# Fitting a minibinder to a hemerythrin-like protein

The target is a hemerythrin-like domain-containing protein from Flavobacteriaceae: MGTRLNSSAKKSSKLNLVLEEHHHALQVCSRIREGLKNDVELERIRAYTNWFQTHYLEPHFEIEEKYIFPRLGYNLRVKRALANHRRIRKLLSCGCADEKVLNLLEEELAAHIRFEERILFKEISDKKELAELEKQHQSLSFSEENWKDPFWA

The starting design is a helical minibinder of 78 residues: SEPEIMAREYFIASPTLESFLRRYKRFLAEQEPLATTPEGKRIFEKHKQVYQIGKDALAAGETDEEAILARIEAVLAQ

The two are predicted to dock like this:
Amino acid sequence: MGTRLNSSAKKSSKLNLVLEEHHHALQVCSRIREGLKNDVELERIRAYTNWFQTHYLEPHFEIEEKYIFPRLGYNLRVKRALANHRRIRKLLSCGCADEKVLNLLEEELAAHIRFEERILFKEISDKKELAELEKQHQSLSFSEENWKDPFWA
Amino acid sequence: SEPEIMAREYFIASPTLESFLRRYKRFLAEQEPLATTPEGKRIFEKHKQVYQIGKDALAAGETDEEAILARIEAVLAQ
């Protein structure tokens, strides 16, 4: 499913910080999947996703919703991105360590990131908009040094 | 058209054909109760045809993603 799209990813040099955060979020998705595959206690996986939401995913969504999506306009693709954000937030807000919920979370987050990189962000052609996006992302810092339970290792 | 765009983008965003099918099945379930007008029902039937193309491709063991997408797009262009 990803083979057709590789050439698009090679052209995104002006979104380096965003792509680094997306790469990390895809790693988080992979770690959820690995934890589920290896029968890691579900509460440990949920604790990781809650930590990730608070420290990285929610600030990332807020930057997109405040600074990126309004500049793209209210078209079908922006409406889909907003709907994806709402669905992911609902899955993160579940108070249970349900395996089905965790599977849906990793699947929908990974698909949403691919949607943004391969489809939505292709609509950003103005160099001033790209520079503003990078500027807003400079306020974010990602480090797992504060996470103490690397269950995927 | 909007159905064509939706189906193409679901396919492109999905990492595997299996993931596409799971995600598209959920999409169909969400759309079915909303398809209350004749136009909405017609659009819903196109989405069902897209899902069936993916199911048939999976059952056949197809791995050529471009060929599968071309069939999806051809149905929607009709």

The site is helical and highly charged. Binder helix 1 faces the target's Arg77, Arg80 and Arg118, which sit among hydrophobic Leu76, Phe115 and Ile119. The loop that follows meets target Arg114, and binder helix 2 faces the target's Glu107, Glu108 and Ala111.

All structures and outcomes here are model predictions, and none has been tested experimentally. Each variant changes the binder, starting from the best design so far, and only improvements are carried forward.

## The charged faces of helices 1 and 2

Q: Binder Met6, in helix 1, rests against target Arg80. How would binding shift with M6D?

A: It is predicted to weaken. The aspartate forms a salt bridge with the same arginine, but an exposed charge pair may not repay the loss of methionine's packing.

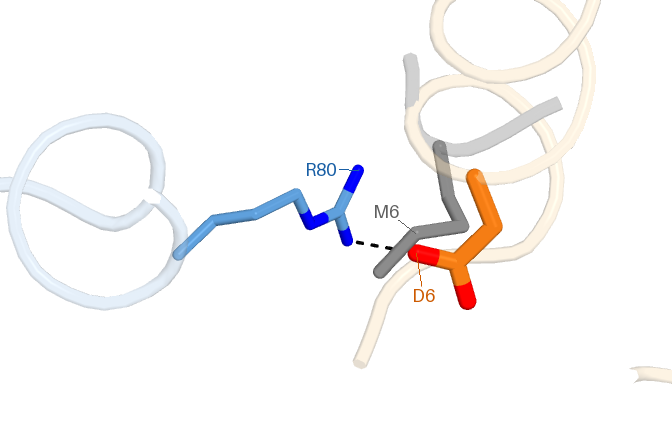
M6D beside target Arg80, with the old side chain in gray, the new one in orange and the target residue in blue. The close-ups each come from a single predicted structure, whose polar contacts are dashed; the text counts only contacts that most of the models share.

Q: Binder Arg23, in helix 2, touches target Glu107 and Ala111 and forms a salt bridge with Glu108. Before I order R23M, does it hurt binding?

A: Yes, predicted binding suffers. Methionine lies against target Glu108 and Ala111 but cannot pair with a charge. The lost salt bridge is a plausible cause, although contacts also rearrange elsewhere.

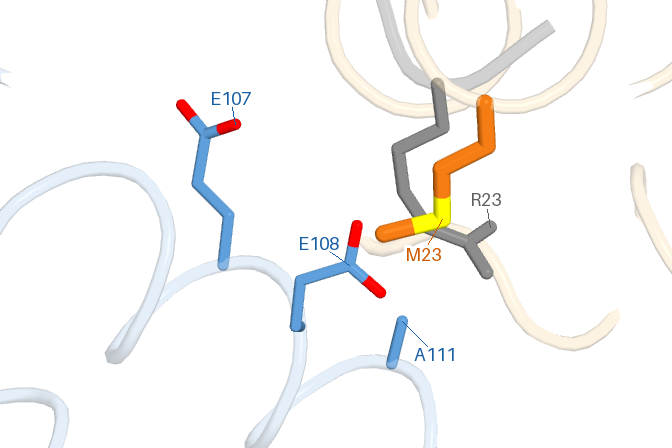
R23M with target Glu107, Glu108 and Ala111.

Q: Binder Phe11, in helix 1, makes no lasting contact with the target. Suppose someone swaps in F11W. Is that an upgrade?

A: No, a large predicted downgrade. The binder can no longer be placed reliably on the target. Contacts don't explain this, though the larger ring might disturb the binder's own packing.

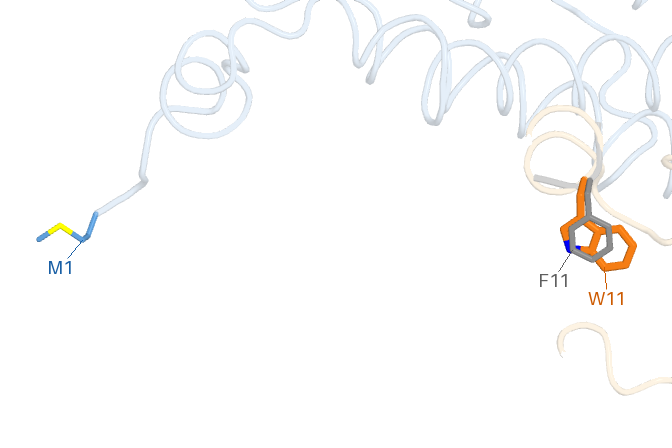
F11W with target Met1.

Q: Back at binder Met6, which lies against target Arg80, does M6W leave binding better or worse?

A: Worse, in the prediction. Tryptophan only grazes target Leu76 and Arg80. Flexible methionine seems to fit this surface better than either a rigid ring or a short acid.

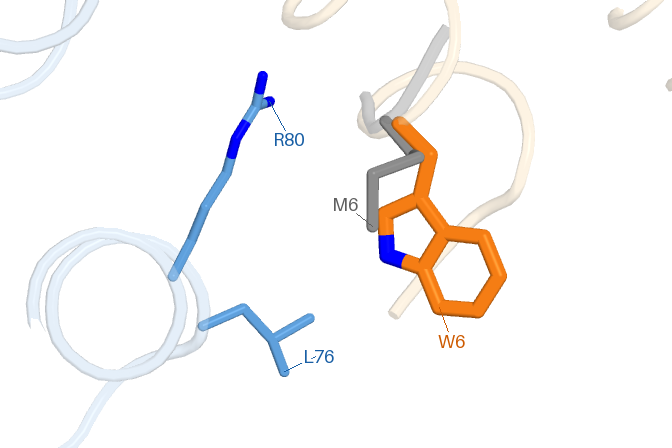
M6W with target Leu76 and Arg80.

Q: Binder Glu9, in helix 1, forms salt bridges with target Arg77 and Arg80 and packs against Arg77 and Ile119. Does E9Q raise, lower or preserve binding?

A: It lowers predicted binding sharply, leaving no dependable docking position. Glutamine is about the same size but neutral, which suggests that the negative charge matters here.

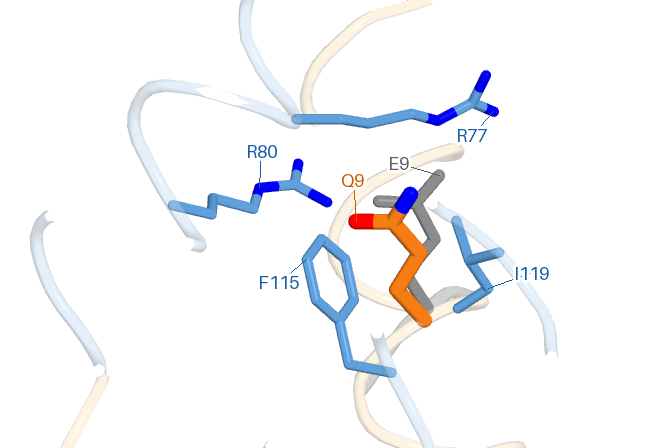
E9Q laid onto the earlier design's pose, with target Arg77, Arg80, Phe115 and Ile119.

## Helix 3 and the arginine-rich surface

Q: Binder His47, in helix 3, has no consistent contact with the target. How would binding shift with H47L?

A: It is predicted to strengthen, so H47L is carried forward. Leucine makes no consistent contact either, but the binder shifts. Its Glu65 gains a salt bridge with target Arg118, while its Ser19 and Arg26 lose their bonds to target Glu107, and Arg26 leaves target Leu104. The effect looks indirect, perhaps arising from packing within the binder.

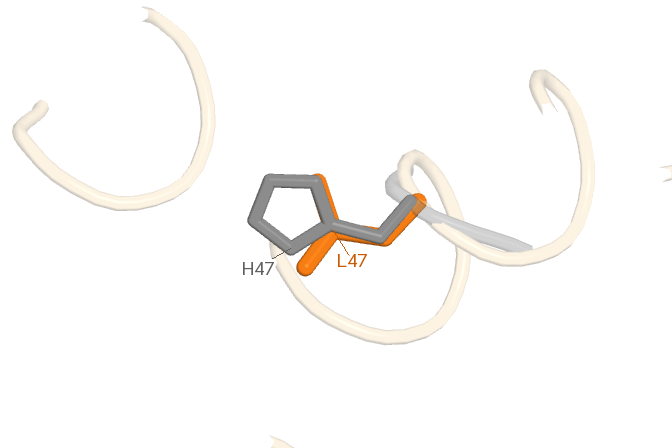
H47L, with the old binder laid onto the new pose.

Q: Binder Ala13, in helix 1, now touches target Phe115 and makes a backbone hydrogen bond to Arg114. Before A13Q goes on the order sheet, does it hurt?

A: Yes, predicted binding suffers badly. Glutamine keeps those contacts and adds a hydrogen bond to target Arg80, while binder Arg23 loses touch with target Ala111. That hardly explains so large a drop, but the longer side chain may be crowded.

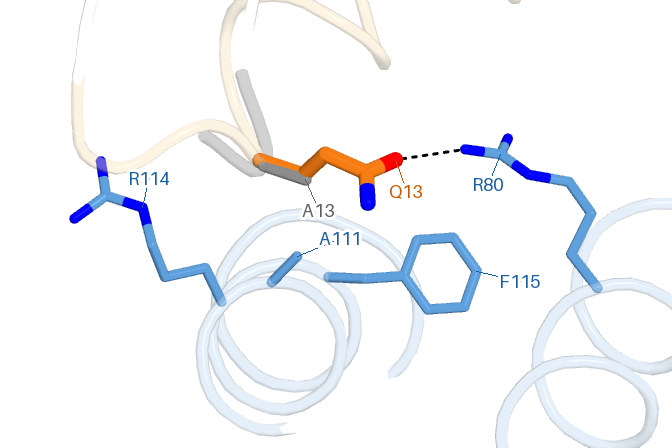
A13Q with target Arg80, Ala111, Arg114 and Phe115.

Q: Binder Glu9 still pairs with target Arg77 and Arg80 and touches Ile119. Would swapping in E9V be an upgrade?

A: No, a steep predicted downgrade, with no convincing bound arrangement. Like glutamine, valine offers the arginines no countercharge, which is the likely problem.

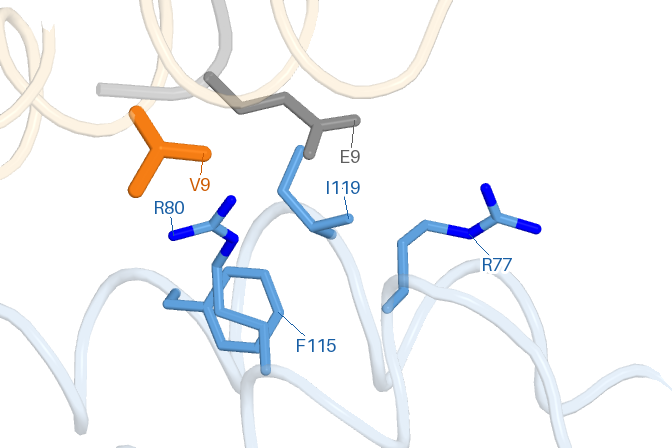
E9V with target Arg77, Arg80, Phe115 and Ile119.

## Along helix 2

Q: Binder Glu18 touches target Gly2 and hydrogen-bonds to the backbone of Thr3. Does E18Q leave binding better or worse than the best design so far?

A: Far worse, as modelled. Glutamine has no stable target contact, and the binder sits differently. The acid may help set its orientation, though the changed pose makes the cause hard to isolate.

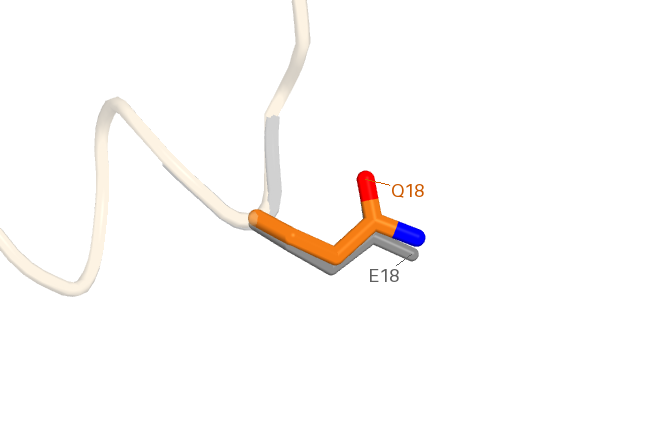
E18Q, with the old binder laid onto the new pose.

Q: Binder Ser19 only brushes target Glu107. Does S19Y raise, lower or preserve binding?

A: It raises predicted binding, and S19Y joins H47L. Tyrosine lies across target Glu107, Glu108 and Ala111 and hydrogen-bonds to Glu108. Its longer reach apparently outweighs losses elsewhere, including the salt bridge from binder Glu9 to target Arg80.

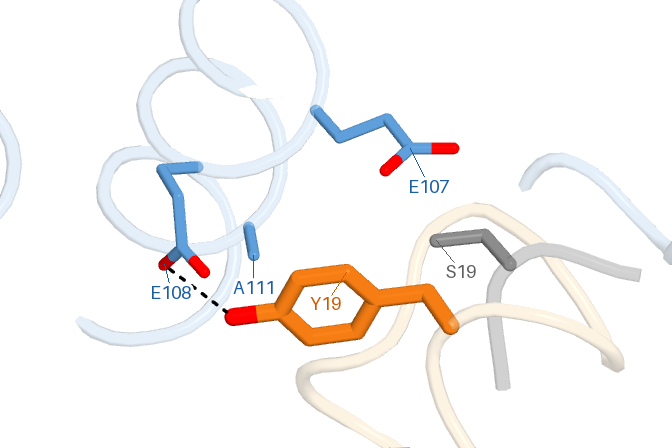
S19Y with target Glu107, Glu108 and Ala111.

Q: With binder Tyr19 covering those residues and bonded to target Glu108, how would binding shift with Y19M?

A: It is predicted to weaken greatly. Methionine touches the same residues without the hydrogen bond, and binder Ser14 loses its backbone bond to target Arg114. Tyrosine's hydroxyl, its flat ring or both probably matter.

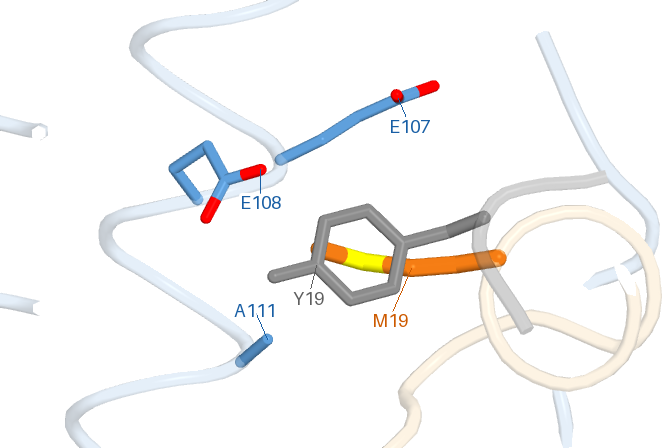
Y19M with target Glu107, Glu108 and Ala111.

## Helix 1, the loop and helix 4

Q: Binder Ala13 sits against target Phe115. If I order A13S, does binding suffer?

A: No, it is predicted to be essentially neutral, so alanine stays. Serine keeps the packing and hydrogen-bonds to target Arg80. Glutamine makes that bond too, so small size seems to count for more than the bond does.

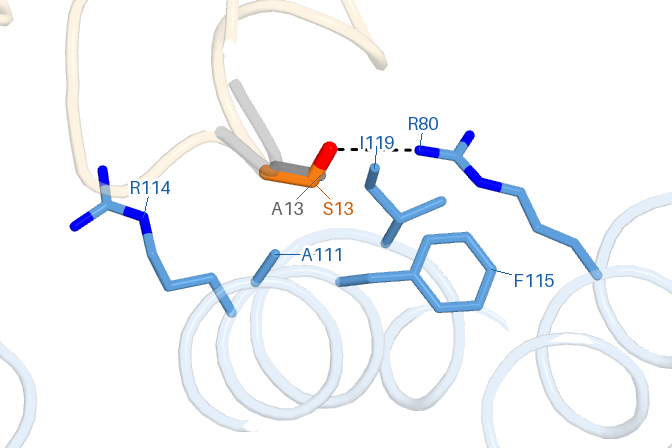
A13S with target Arg80, Ala111, Arg114, Phe115 and Ile119.

Q: Binder Glu9 pairs with target Arg77 and touches Ile119. In the binder's loop, Ser14 bonds through its backbone to target Arg114, and Pro15 touches target Ala110, Ala111 and Arg114. Would E9I, S14Q and P15Y together be an upgrade?

A: No, a major predicted downgrade, and the binder's placement becomes uncertain. Losing the acid at position 9 fits the earlier variants, but the loop substitutions could also contribute.

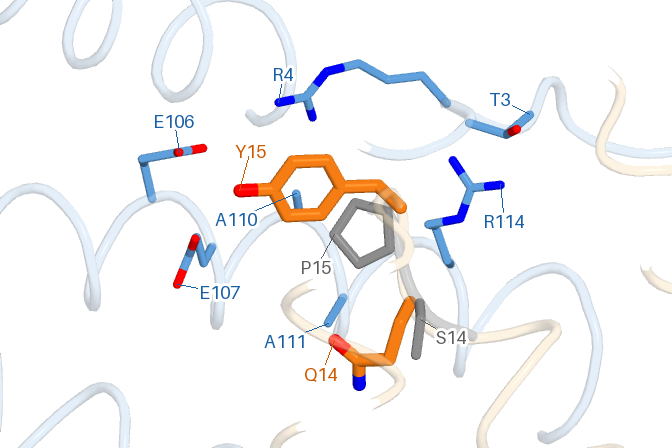
P15Y and S14Q laid onto the earlier design's pose, with target residues including Ala110, Ala111 and Arg114.

Q: Binder Glu65, in helix 4, touches target Leu5 and forms a salt bridge with Arg118. Does E65Y leave binding better or worse?

A: Worse, by prediction. Tyrosine stays against target Leu5, and its backbone bonds to that of target Asn6. These contacts apparently cannot replace the salt bridge.

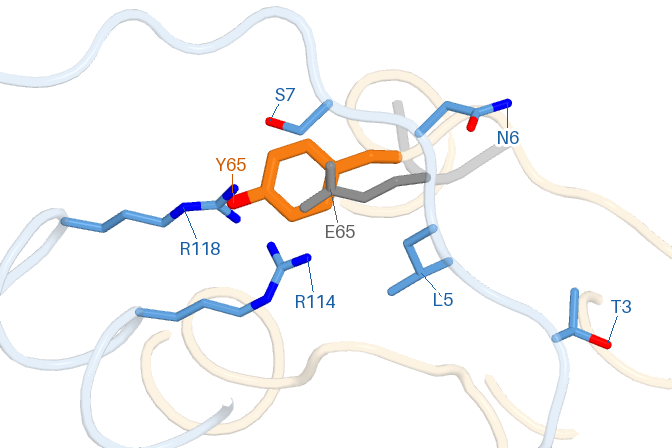
E65Y with target residues including Leu5, Asn6, Arg114 and Arg118.

Q: Binder Glu9 meets target Arg77 and Ile119. Binder Ile12, also in helix 1, touches target Ile119 and bonds through its backbone to Arg118, while binder Ile43, in helix 3, has no regular target contact. Do E9D, I12Y and I43V together raise, lower or preserve binding?

A: They raise predicted binding, and all three are kept. Binder Asp9 retains the salt bridge and packing, Tyr12 keeps the old contacts and adds packing against target Arg118, and binder Val43 still has no regular contact. Tyrosine's broader surface may help, but no variant separates these substitutions.

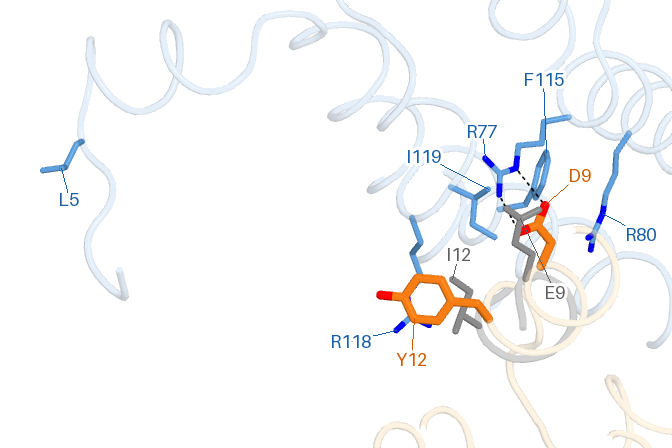
I12Y and E9D with target residues including Arg77, Arg118 and Ile119.

Q: Binder Pro15 now rests against target Ala111 and Arg114. How would binding shift with P15A?

A: It is predicted to stay about level, so proline remains. Alanine keeps the contact with target Arg114 but loses Ala111, suggesting that the latter contributes little here.

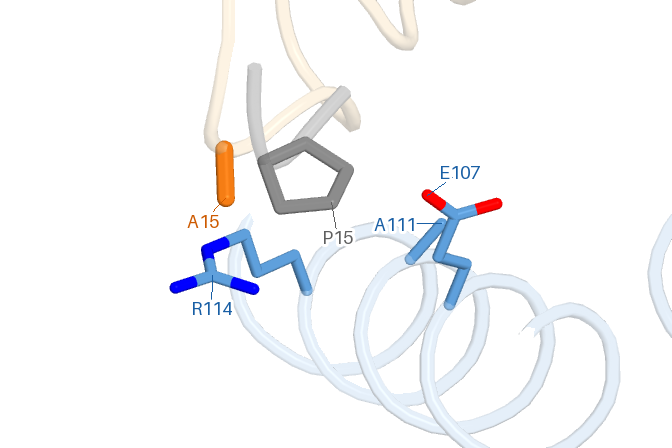
P15A with target Glu107, Ala111 and Arg114.

## The whole interface

The best design carries E9D, I12Y, S19Y, I43V and H47L, and is predicted to bind far better than the starting design.

Its sequence is: SEPEIMARDYFYASPTLEYFLRRYKRFLAEQEPLATTPEGKRVFEKLKQVYQIGKDALAAGETDEEAILARIEAVLAQ

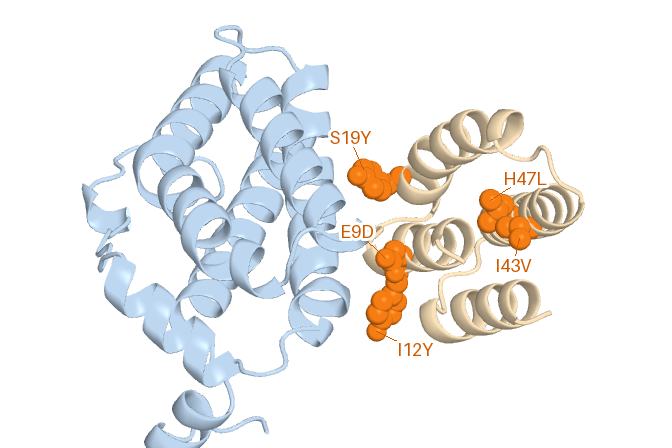
The final complex, with the target in pale blue, the binder in pale orange and side chains that differ from the start as orange spheres.

The predictions favor acids facing the target's arginines: aspartate or glutamate at binder position 9 for target Arg77, and glutamate at 65 for target Arg114 and Arg118. Opposite the target's Glu107 and Glu108, they favor binder Tyr19, which both packs and hydrogen-bonds, and positively charged Arg23.

Elsewhere on the binder, they favor flexible methionine at 6, a small residue at 13 against target Phe115, and leucine at 47, away from the contact surface. Tyrosine at 12 is supported only as part of a combination, and position 15 accepts proline or alanine.

They argue against removing the binder's charges at 9, 18, 23 or 65, and against tryptophan at 6 or 11. A new polar contact is not enough to justify a substitution: binder Asp6 and Gln13 each gain one with target Arg80, yet both lower predicted binding.